The surface of integration host factor covered by the binder lies mainly at the C-terminal end of this Collinsella sequence, which may represent a single domain. It comprises a helix bearing charged and hydrophobic side chains, the loop that follows, and a neighbouring patch from earlier in the chain. The binder was a nanobody (VHH), and both chains are numbered sequentially, without an antibody numbering scheme. All structures and effects on binding were computed, not measured.

Target sequence: MSDSANKLPALTDEQRRANLEKATAVRKERKALLDLVRQGSVTFEQASADPKYWRIPVVRLLIAVPGVGKTKATQLMAQAGIAPNRRVKGLGRRQRDYIIAHLPGFKD

Starting nanobody sequence: QVQLQESGGGLVQAGGSLRLSCAASGTSYKIYFMGWYRQAPGKERELVAGITDAGSTIYADSVKGRFTISRDNAKNTVYLQMNSLKPEDTAVYYCAVRILLSGGGGGSIGYWGQGTQVTVSS

Modelled complex:
Amino acid sequence: MSDSANKLPALTDEQRRANLEKATAVRKERKALLDLVRQGSVTFEQASADPKYWRIPVVRLLIAVPGVGKTKATQLMAQAGIAPNRRVKGLGRRQRDYIIAHLPGFKD
Amino acid sequence: QVQLQESGGGLVQAGGSLRLSCAASGTSYKIYFMGWYRQAPGKERELVAGITDAGSTIYADSVKGRFTISRDNAKNTVYLQMNSLKPEDTAVYYCAVRILLSGGGGGSIGYWGQGTQVTVSS
Repeated sequence: MSDSANKLPALTDEQRRANLEKATAVRKERKALLDLVRQGSVTFEQASADPKYWRIPVVRLLIAVPGVGKTKATQLMAQAGIAPNRRVKGLGRRQRDYIIAHLPGFKD
Repeated sequence: QVQLQESGGGLVQAGGSLRLSCAASGTSYKIYFMGWYRQAPGKERELVAGITDAGSTIYADSVKGRFTISRDNAKNTVYLQMNSLKPEDTAVYYCAVRILLSGGGGGSIGYWGQGTQVTVSS
């Protein structure tokens, strides 16, 4: 049998554990970044320009914005022509400006 | 509190032009977004044009090529040059701004003007 000639090398238990720890750290960092948006400490405008947010899905960033729920975020993305799985790094300038123009948070 | 004063609306014949102005006062905070929105009777308010502090612009498809937004950052004033006006452009036009409340991670807030009527007759 030549199955081993076509297989990728198996990860060791140590490599598997390190990969899990990295994934957990990434998830914790993303939650902390989104919590700043939820608190109003970082605006959508600021987050969209910050490399720390680049790998976060646009839909998750939008939902973190005060006054924007899942329904509104999905609607904004469709209206701006943004694919559902788009990440912040992949936002075009026109798409970003469209979102800014339609965010809630106006007085009166 | 931020106050917005729109001007430049009025009655104009189809094919004509108008220039709207909106001056923002009452803030020392950075105005990172200024825009024009419009609302016709029985319709929802819609974006017409927007401009950021960096000069990036966005337009509704229905006004592209006919309307031009610009801003004067020194005067905190946004302008909308409206050419080749059509009866379908008839609406109350609202100025809007969004300001950054701080430079170190503060929030933002938006403000609406009182609106100015634009009426385009045939």

In the starting model, the nanobody's CDR2, Phe33 of CDR1 and framework residues Tyr37 and Leu47 lay along the target helix from Arg93 to His102. CDR3 and framework Trp112 met the target loop from Leu103 to Lys107, while CDR1 and CDR3 also reached the patch around the target's Gly40 and Glu45. Each variant was made from the running best, initially the starting design, and compared with it. Mutations always refer to the nanobody.

## Variant 1: CDR3

G106H/I109W decreased the predicted affinity. Nanobody Gly106 had grazed the target's Gly40, Ser41, Thr43 and Gln46, while Ile109 rested against target Lys107. Two bulky rings may have crowded this loop, but the variant could not be placed reliably on the target, so its new contacts remained unknown.

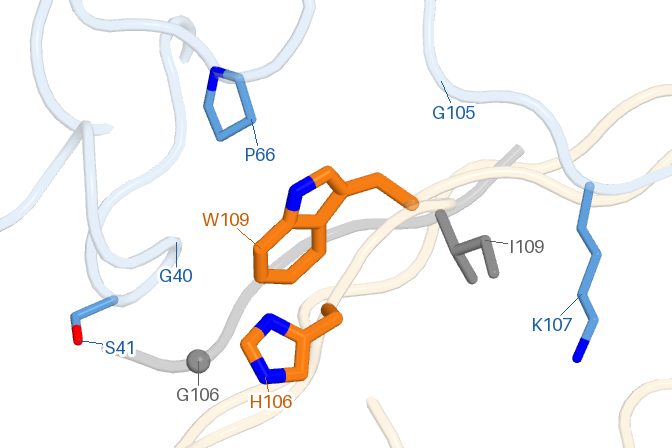
G106H and I109W near target Gly40, Ser41 and Lys107, with old side chains in gray, new ones in orange and target residues in blue. Each close-up shows one of several predicted models, with close polar atoms joined by dashes; the discussion ignores those that don't recur across predictions.

## Variant 2: CDR2 and CDR3

S56M/S102N was expected to be a much weaker binder. Ser56 of CDR2 had lain against target Arg93 and hydrogen-bonded to Asp97, whereas Ser102 of CDR3 had no persistent contact. Methionine is longer and lacks the hydroxyl, making it the likelier cause, although no dependable model of the complex emerged.

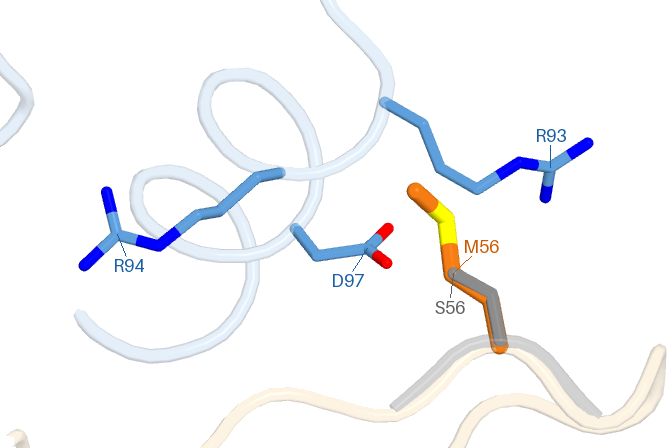
S56M, overlaid on the earlier design's pose, with target Arg93, Arg94 and Asp97.

## Variant 3: CDR3 glycines

The calculation strongly disfavored G107L/G110V. Both glycines had formed backbone-to-backbone hydrogen bonds, Gly107 with target Gly40 and Gly110 with target Gly105 and Lys107. Glycine permits close approach and backbone angles that other residues adopt poorly, so branched side chains may have disrupted these pairings. The new binding mode was uncertain.

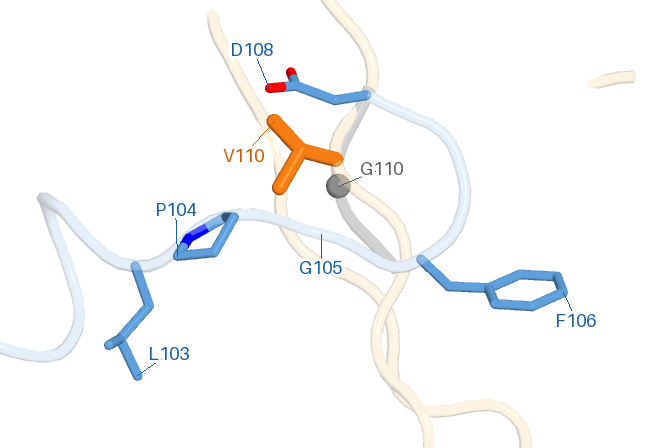
G110V beside the target loop containing Pro104, Gly105 and Phe106.

## Variant 4: CDR2 and CDR3

S56G/G105R/G107Y was predicted to be damaging. It removed the Ser56 hydroxyl that had bonded to target Asp97. It also put large side chains at nanobody Gly105, which had skimmed target Ser41, Val42 and Gln46, and at Gly107, the partner of target Gly40. With no trustworthy placement, the effects could not be separated.

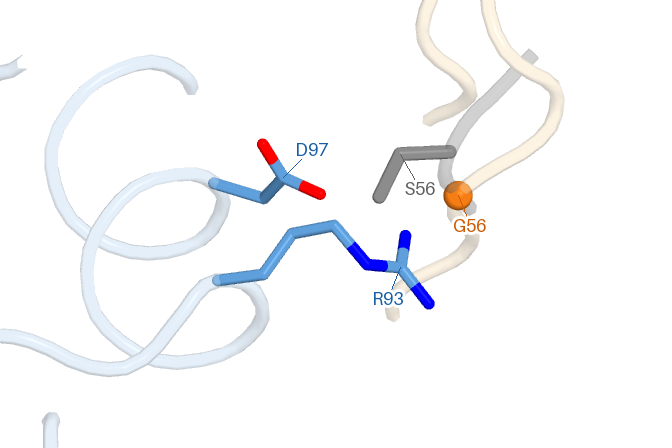
S56G with target Arg93 and Asp97.

## Variant 5: CDR1 and CDR3

Predicted affinity decreased sharply with F33G/L100F. The nanobody's Phe33 ring had covered target Ile100 and Ala101, while its Leu100 only brushed target Thr43. Glycine would leave that hydrophobic patch exposed, a plausible explanation, though the new interface was unresolved and the larger residue in CDR3 may have contributed.

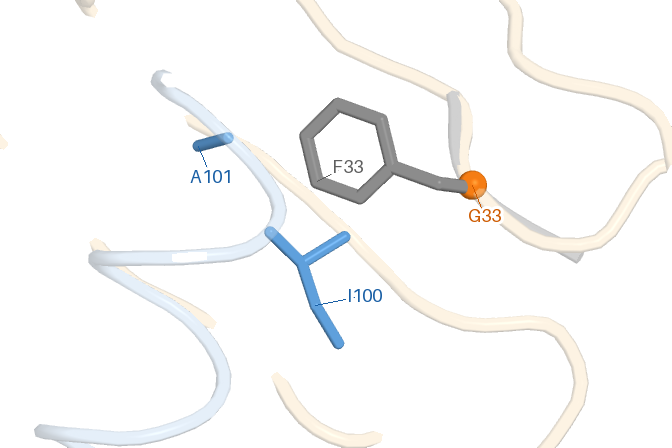
F33G, superimposed on the earlier design's pose, with target Ile100 and Ala101.

## Variant 6: Polar residues in CDR3

S102N/G107S was disfavored by the calculation, and the running best was kept. Nanobody Ser102 had no lasting partner, while Gly107 bonded to the backbone of target Gly40. Even a small side chain may disturb that bond, but the model was too uncertain to show this, and S102N had also appeared in variant 2.

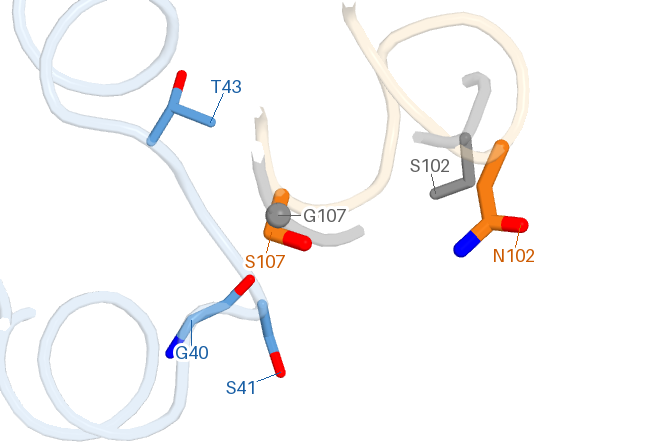
S102N and G107S with target Gly40, Ser41 and Thr43.

## Variant 7: CDR2 and CDR3

I58V/S108Q was predicted to be highly damaging. Ile58 of CDR2 had nestled against target Asp97 and Tyr98, and Ser108 of CDR3 lay at the edge of target Thr43 and Glu45. Valine, one carbon shorter, might loosen the packing, and glutamine might crowd the edge. No reliable complex was obtained, and the old contacts did not readily explain so large a loss.

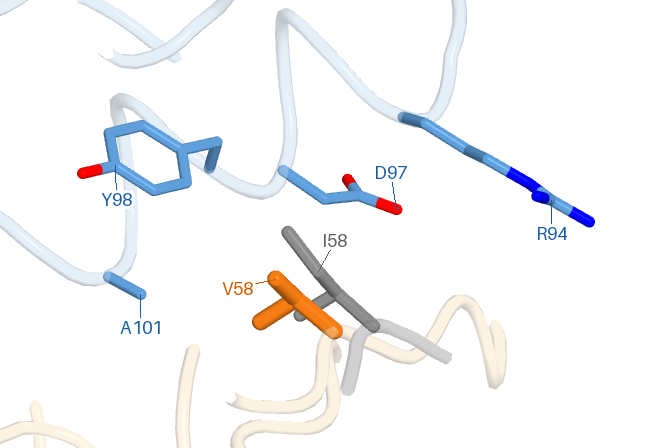
I58V with target Arg94, Asp97, Tyr98 and Ala101.

## Variant 8: CDR1 and CDR2

Y32N/S56D gave what was expected to be a far weaker binder, with no well-defined position on the target. Nanobody Tyr32 had both packed against and hydrogen-bonded to target Glu45, which the shorter asparagine might not reach. Aspartate at position 56 would set a negative charge beside target Asp97, probably trading a hydrogen bond for repulsion.

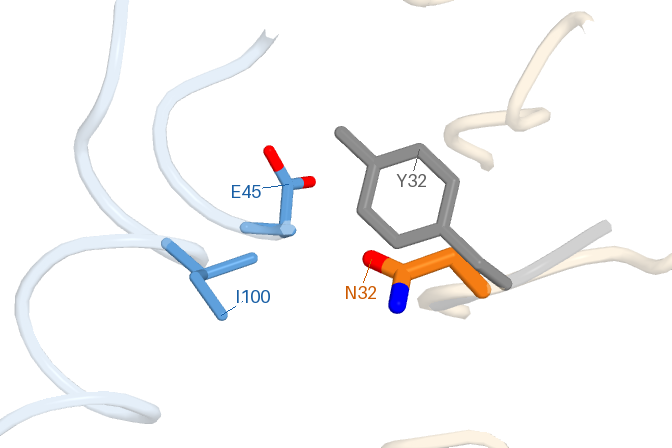
Y32N with target Glu45 and Ile100.

## Variant 9: CDR2 and CDR3

A large decrease in predicted affinity followed I58Y/R98I. Nanobody Arg98 had hydrogen-bonded to the backbone of target Leu103 and Pro104 while lying against Leu103 and Phe106. Isoleucine has no side-chain donor to replace those bonds, and tyrosine may have been too large for the place of Ile58 against target Asp97 and Tyr98. Neither idea could be checked in the ambiguous model.

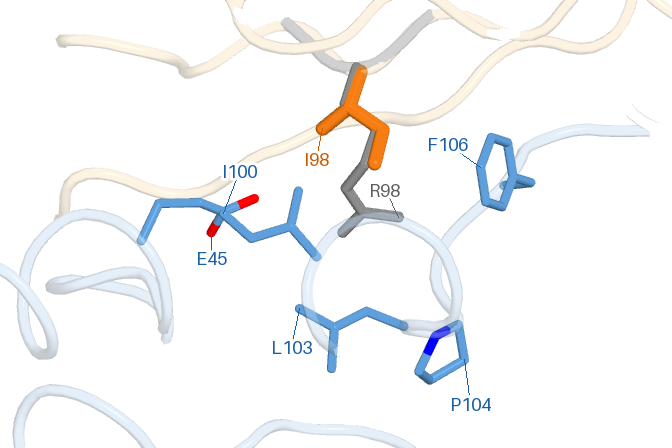
R98I, laid onto the earlier design's pose, with target Leu103, Pro104 and Phe106.

## Variant 10: Adjacent CDR2 residues

D53S/A54D increased the predicted affinity and became the running best. Neither original residue had made a persistent contact. Ser53 still made none, but Asp54 formed a salt bridge with target Arg96. Moving the negative charge one position along CDR2 thus appeared to bring it within reach of the helix, although the two mutations were not tested separately. The gain came despite the loss of the hydrogen bond between nanobody Tyr32 and target Glu45.

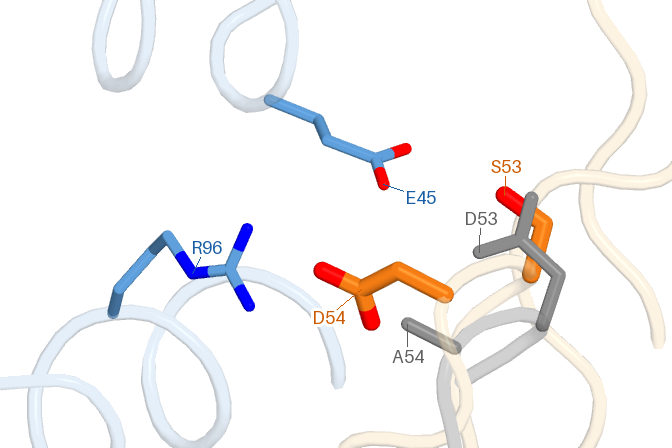
D53S and A54D with target Glu45 and Arg96.

## Variant 11: CDR1 and CDR3

The calculation strongly favored Y29F/F33Y/I109T, which was carried forward on top of D53S/A54D. Position 29 had no steady contact before or after, and Tyr33 covered target Ile100 and Ala101 as phenylalanine had. Where Ile109 had leaned on target Lys107, Thr109 only grazed Lys107 and Gly105.

Elsewhere, nanobody Trp112 gained a backbone-to-backbone hydrogen bond with target Lys107, while a salt bridge that the previous running best had made between its Asp61 and target Arg94 disappeared. The smaller threonine may have let the two backbones settle together, but the contacts did not fully explain the gain, and no single mutation could be credited.

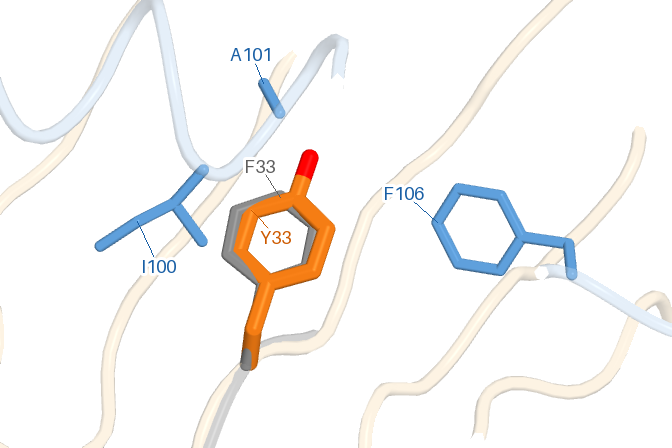
F33Y with target Ile100, Ala101 and Phe106.

## Variant 12: All three CDRs

Against this new running best, Y33G/I58V/G110D was predicted to be severely damaging. It removed the ring over target Ile100 and Ala101, shortened the side chain against target Asp97 and Tyr98, and put a charge where the nanobody backbone paired with target Gly105 and Lys107. Any of these could have been responsible, and the fit to the target remained undetermined.

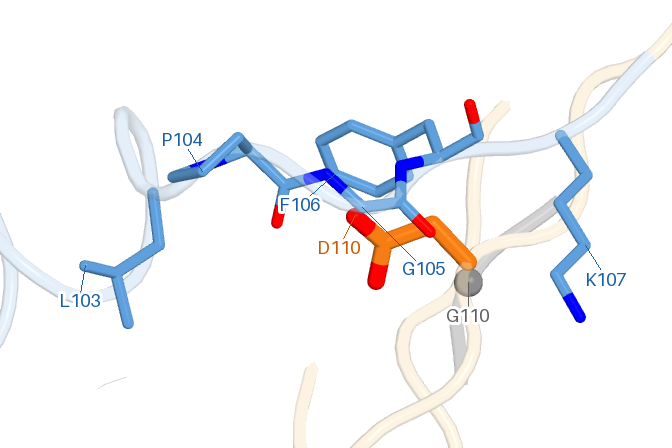
G110D, overlaid on the earlier design's pose, with target Gly105, Phe106 and Lys107.

## Variant 13: CDR1 and CDR3

Y33K/L100A/G110S lowered the predicted affinity substantially and yielded no credible binding mode. Lysine offers a flexible, charged chain where target Ile100 and Ala101 had met a flat ring. Nanobody Leu100 had made only glancing contact with target Thr43 and Gln46, so losing the ring, or the glycine paired with the target loop, seemed more likely to matter.

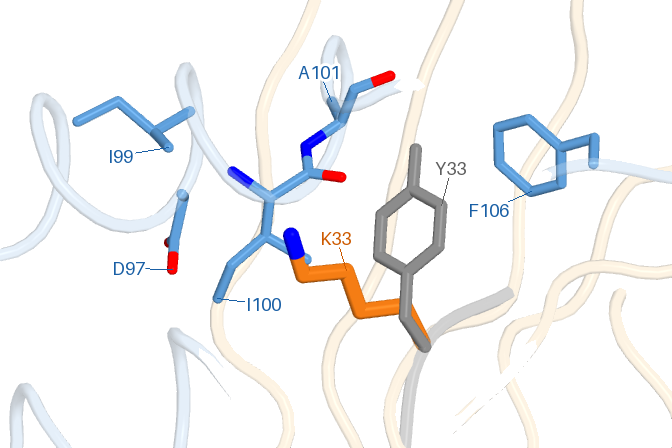
Y33K, superimposed on the earlier design's pose, with target Asp97, Ile100 and Ala101.

## Variant 14: Charges in CDR2 and CDR3

D54K/R98V was heavily disfavored by the calculation. Lysine at position 54 would face target Arg96 with a like charge in place of the salt bridge. Valine could not reproduce the hydrogen bonds of nanobody Arg98, which in the running best reached the backbone of target Ile100 as well as Leu103 and Pro104. Both explanations were inferences, as the complex was poorly defined.

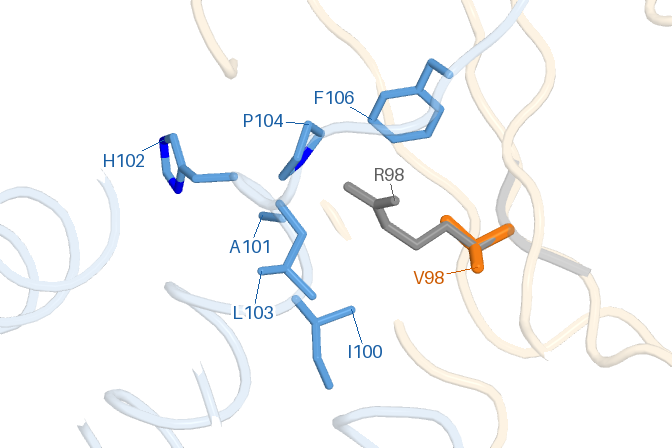
R98V, laid onto the earlier design's pose, with target Ile100, Leu103, Pro104 and Phe106.

## Variant 15: The start of CDR3

With A96G/R98W, the nanobody was expected to be a much weaker binder. Its Ala96 and Arg98 had both rested against target Phe106. Glycine removes the methyl group, and tryptophan, though large, has one rigidly held donor where arginine had reached three backbone sites. No convincing arrangement was found, consistent with a need for more than bulk at position 98.

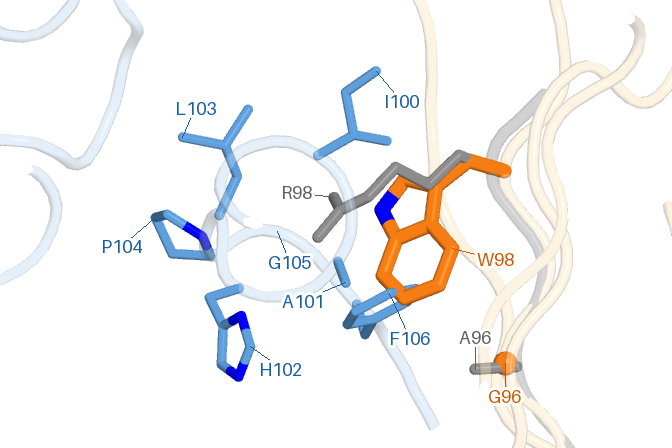
A96G and R98W, overlaid on the earlier design's pose, with target Leu103, Pro104 and Phe106.

## Variant 16: CDR2 and CDR3

Predicted affinity fell steeply for T52R/S56V/G110R. Nanobody Thr52 had lightly touched target Arg96, Asp97 and Ile100, where arginine might be cramped. Valine lacked the Ser56 hydroxyl that bonded to target Asp97, and the second arginine replaced the glycine paired with target Gly105 and Lys107. The new contacts could not be established.

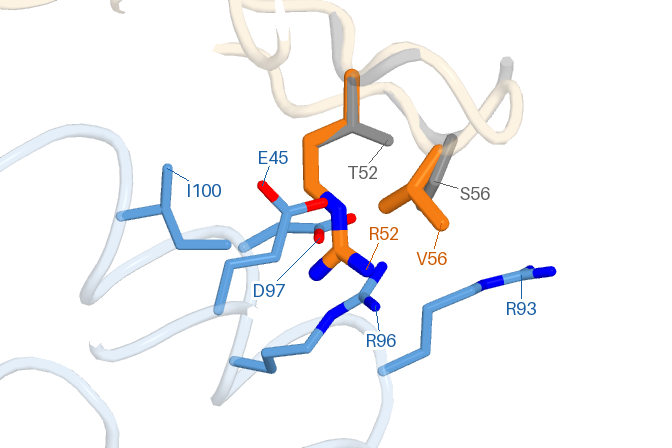
T52R and S56V, superimposed on the earlier design's pose, with target Arg93, Arg96 and Asp97.

## Variant 17: Positions 52 and 110

T52I/G110D was also predicted to be very damaging, leaving the placement in doubt. Isoleucine added nonpolar bulk near target Arg96 and Asp97, and aspartate replaced the glycine bonded to the target loop. Valine, serine, arginine and aspartate at position 110 had now all accompanied large predicted losses, suggesting little room for a side chain, though none was tested alone.

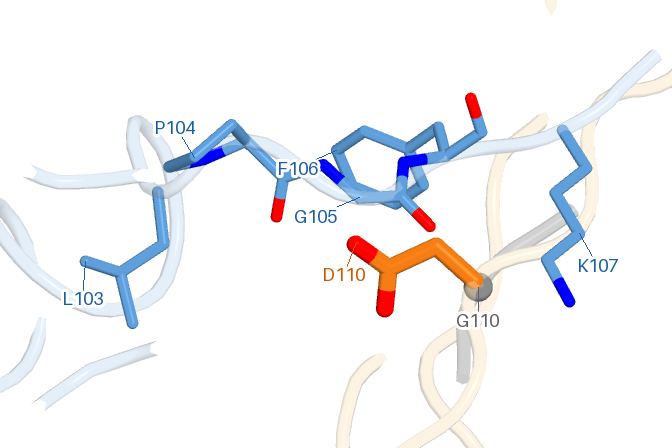
G110D, laid onto the earlier design's pose, with target Pro104, Gly105 and Lys107.

## Variant 18: CDR2 and CDR3

The calculation strongly disfavored T52Y/G105Y/G107E. Tyrosines replaced two small nanobody residues that had just reached the target, Thr52 at the helix and Gly105 at Ser41, while glutamate replaced the glycine bonded to target Gly40. Crowding would fit the other variants at these positions, but no model was firm enough to confirm it.

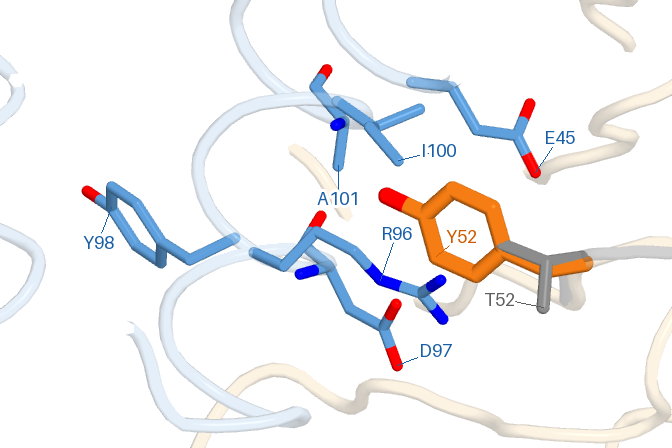
T52Y, overlaid on the earlier design's pose, with target Arg96, Asp97 and Ile100.

## What the predictions favored

The best design overall was variant 11, carrying Y29F/F33Y/D53S/A54D/I109T. It was expected to be a much stronger binder than the starting nanobody, although its interface was modelled with only moderate confidence.

Final nanobody sequence: QVQLQESGGGLVQAGGSLRLSCAASGTSFKIYYMGWYRQAPGKERELVAGITSDGSTIYADSVKGRFTISRDNAKNTVYLQMNSLKPEDTAVYYCAVRILLSGGGGGSTGYWGQGTQVTVSS

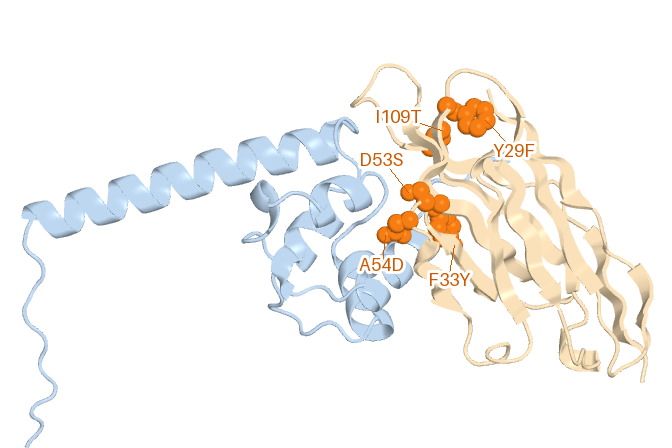
The final complex, with the target in pale blue, the nanobody in pale orange and side chains that differ from the start as orange spheres.

Because every variant combined mutations, preferences at individual positions remained inferences. Along the target helix, the predictions favored an acidic nanobody residue at 54 facing Arg96, serine at 56 bonding to Asp97, isoleucine at 58 against Asp97 and Tyr98, and an aromatic ring at 33 over Ile100 and Ala101. Nanobody Tyr32 rested on target Glu45, and the unvaried Tyr37 and Leu47 met the end of the helix.

At the target loops, the predictions favored backbone hydrogen bonds, made by the side chain of nanobody Arg98 and the main chain of Gly107, Gly110 and Trp112. The nanobody's Tyr37, Ala96, Arg98 and Trp112 together surrounded target Phe106, and a small threonine at 109 was compatible with this arrangement. They disfavored variants that added side chains at nanobody positions 107 or 110, enlarged Thr52, removed the ring at 33, replaced Ser56, Ile58 or Arg98, or set a like charge against the target's Arg96 or Asp97.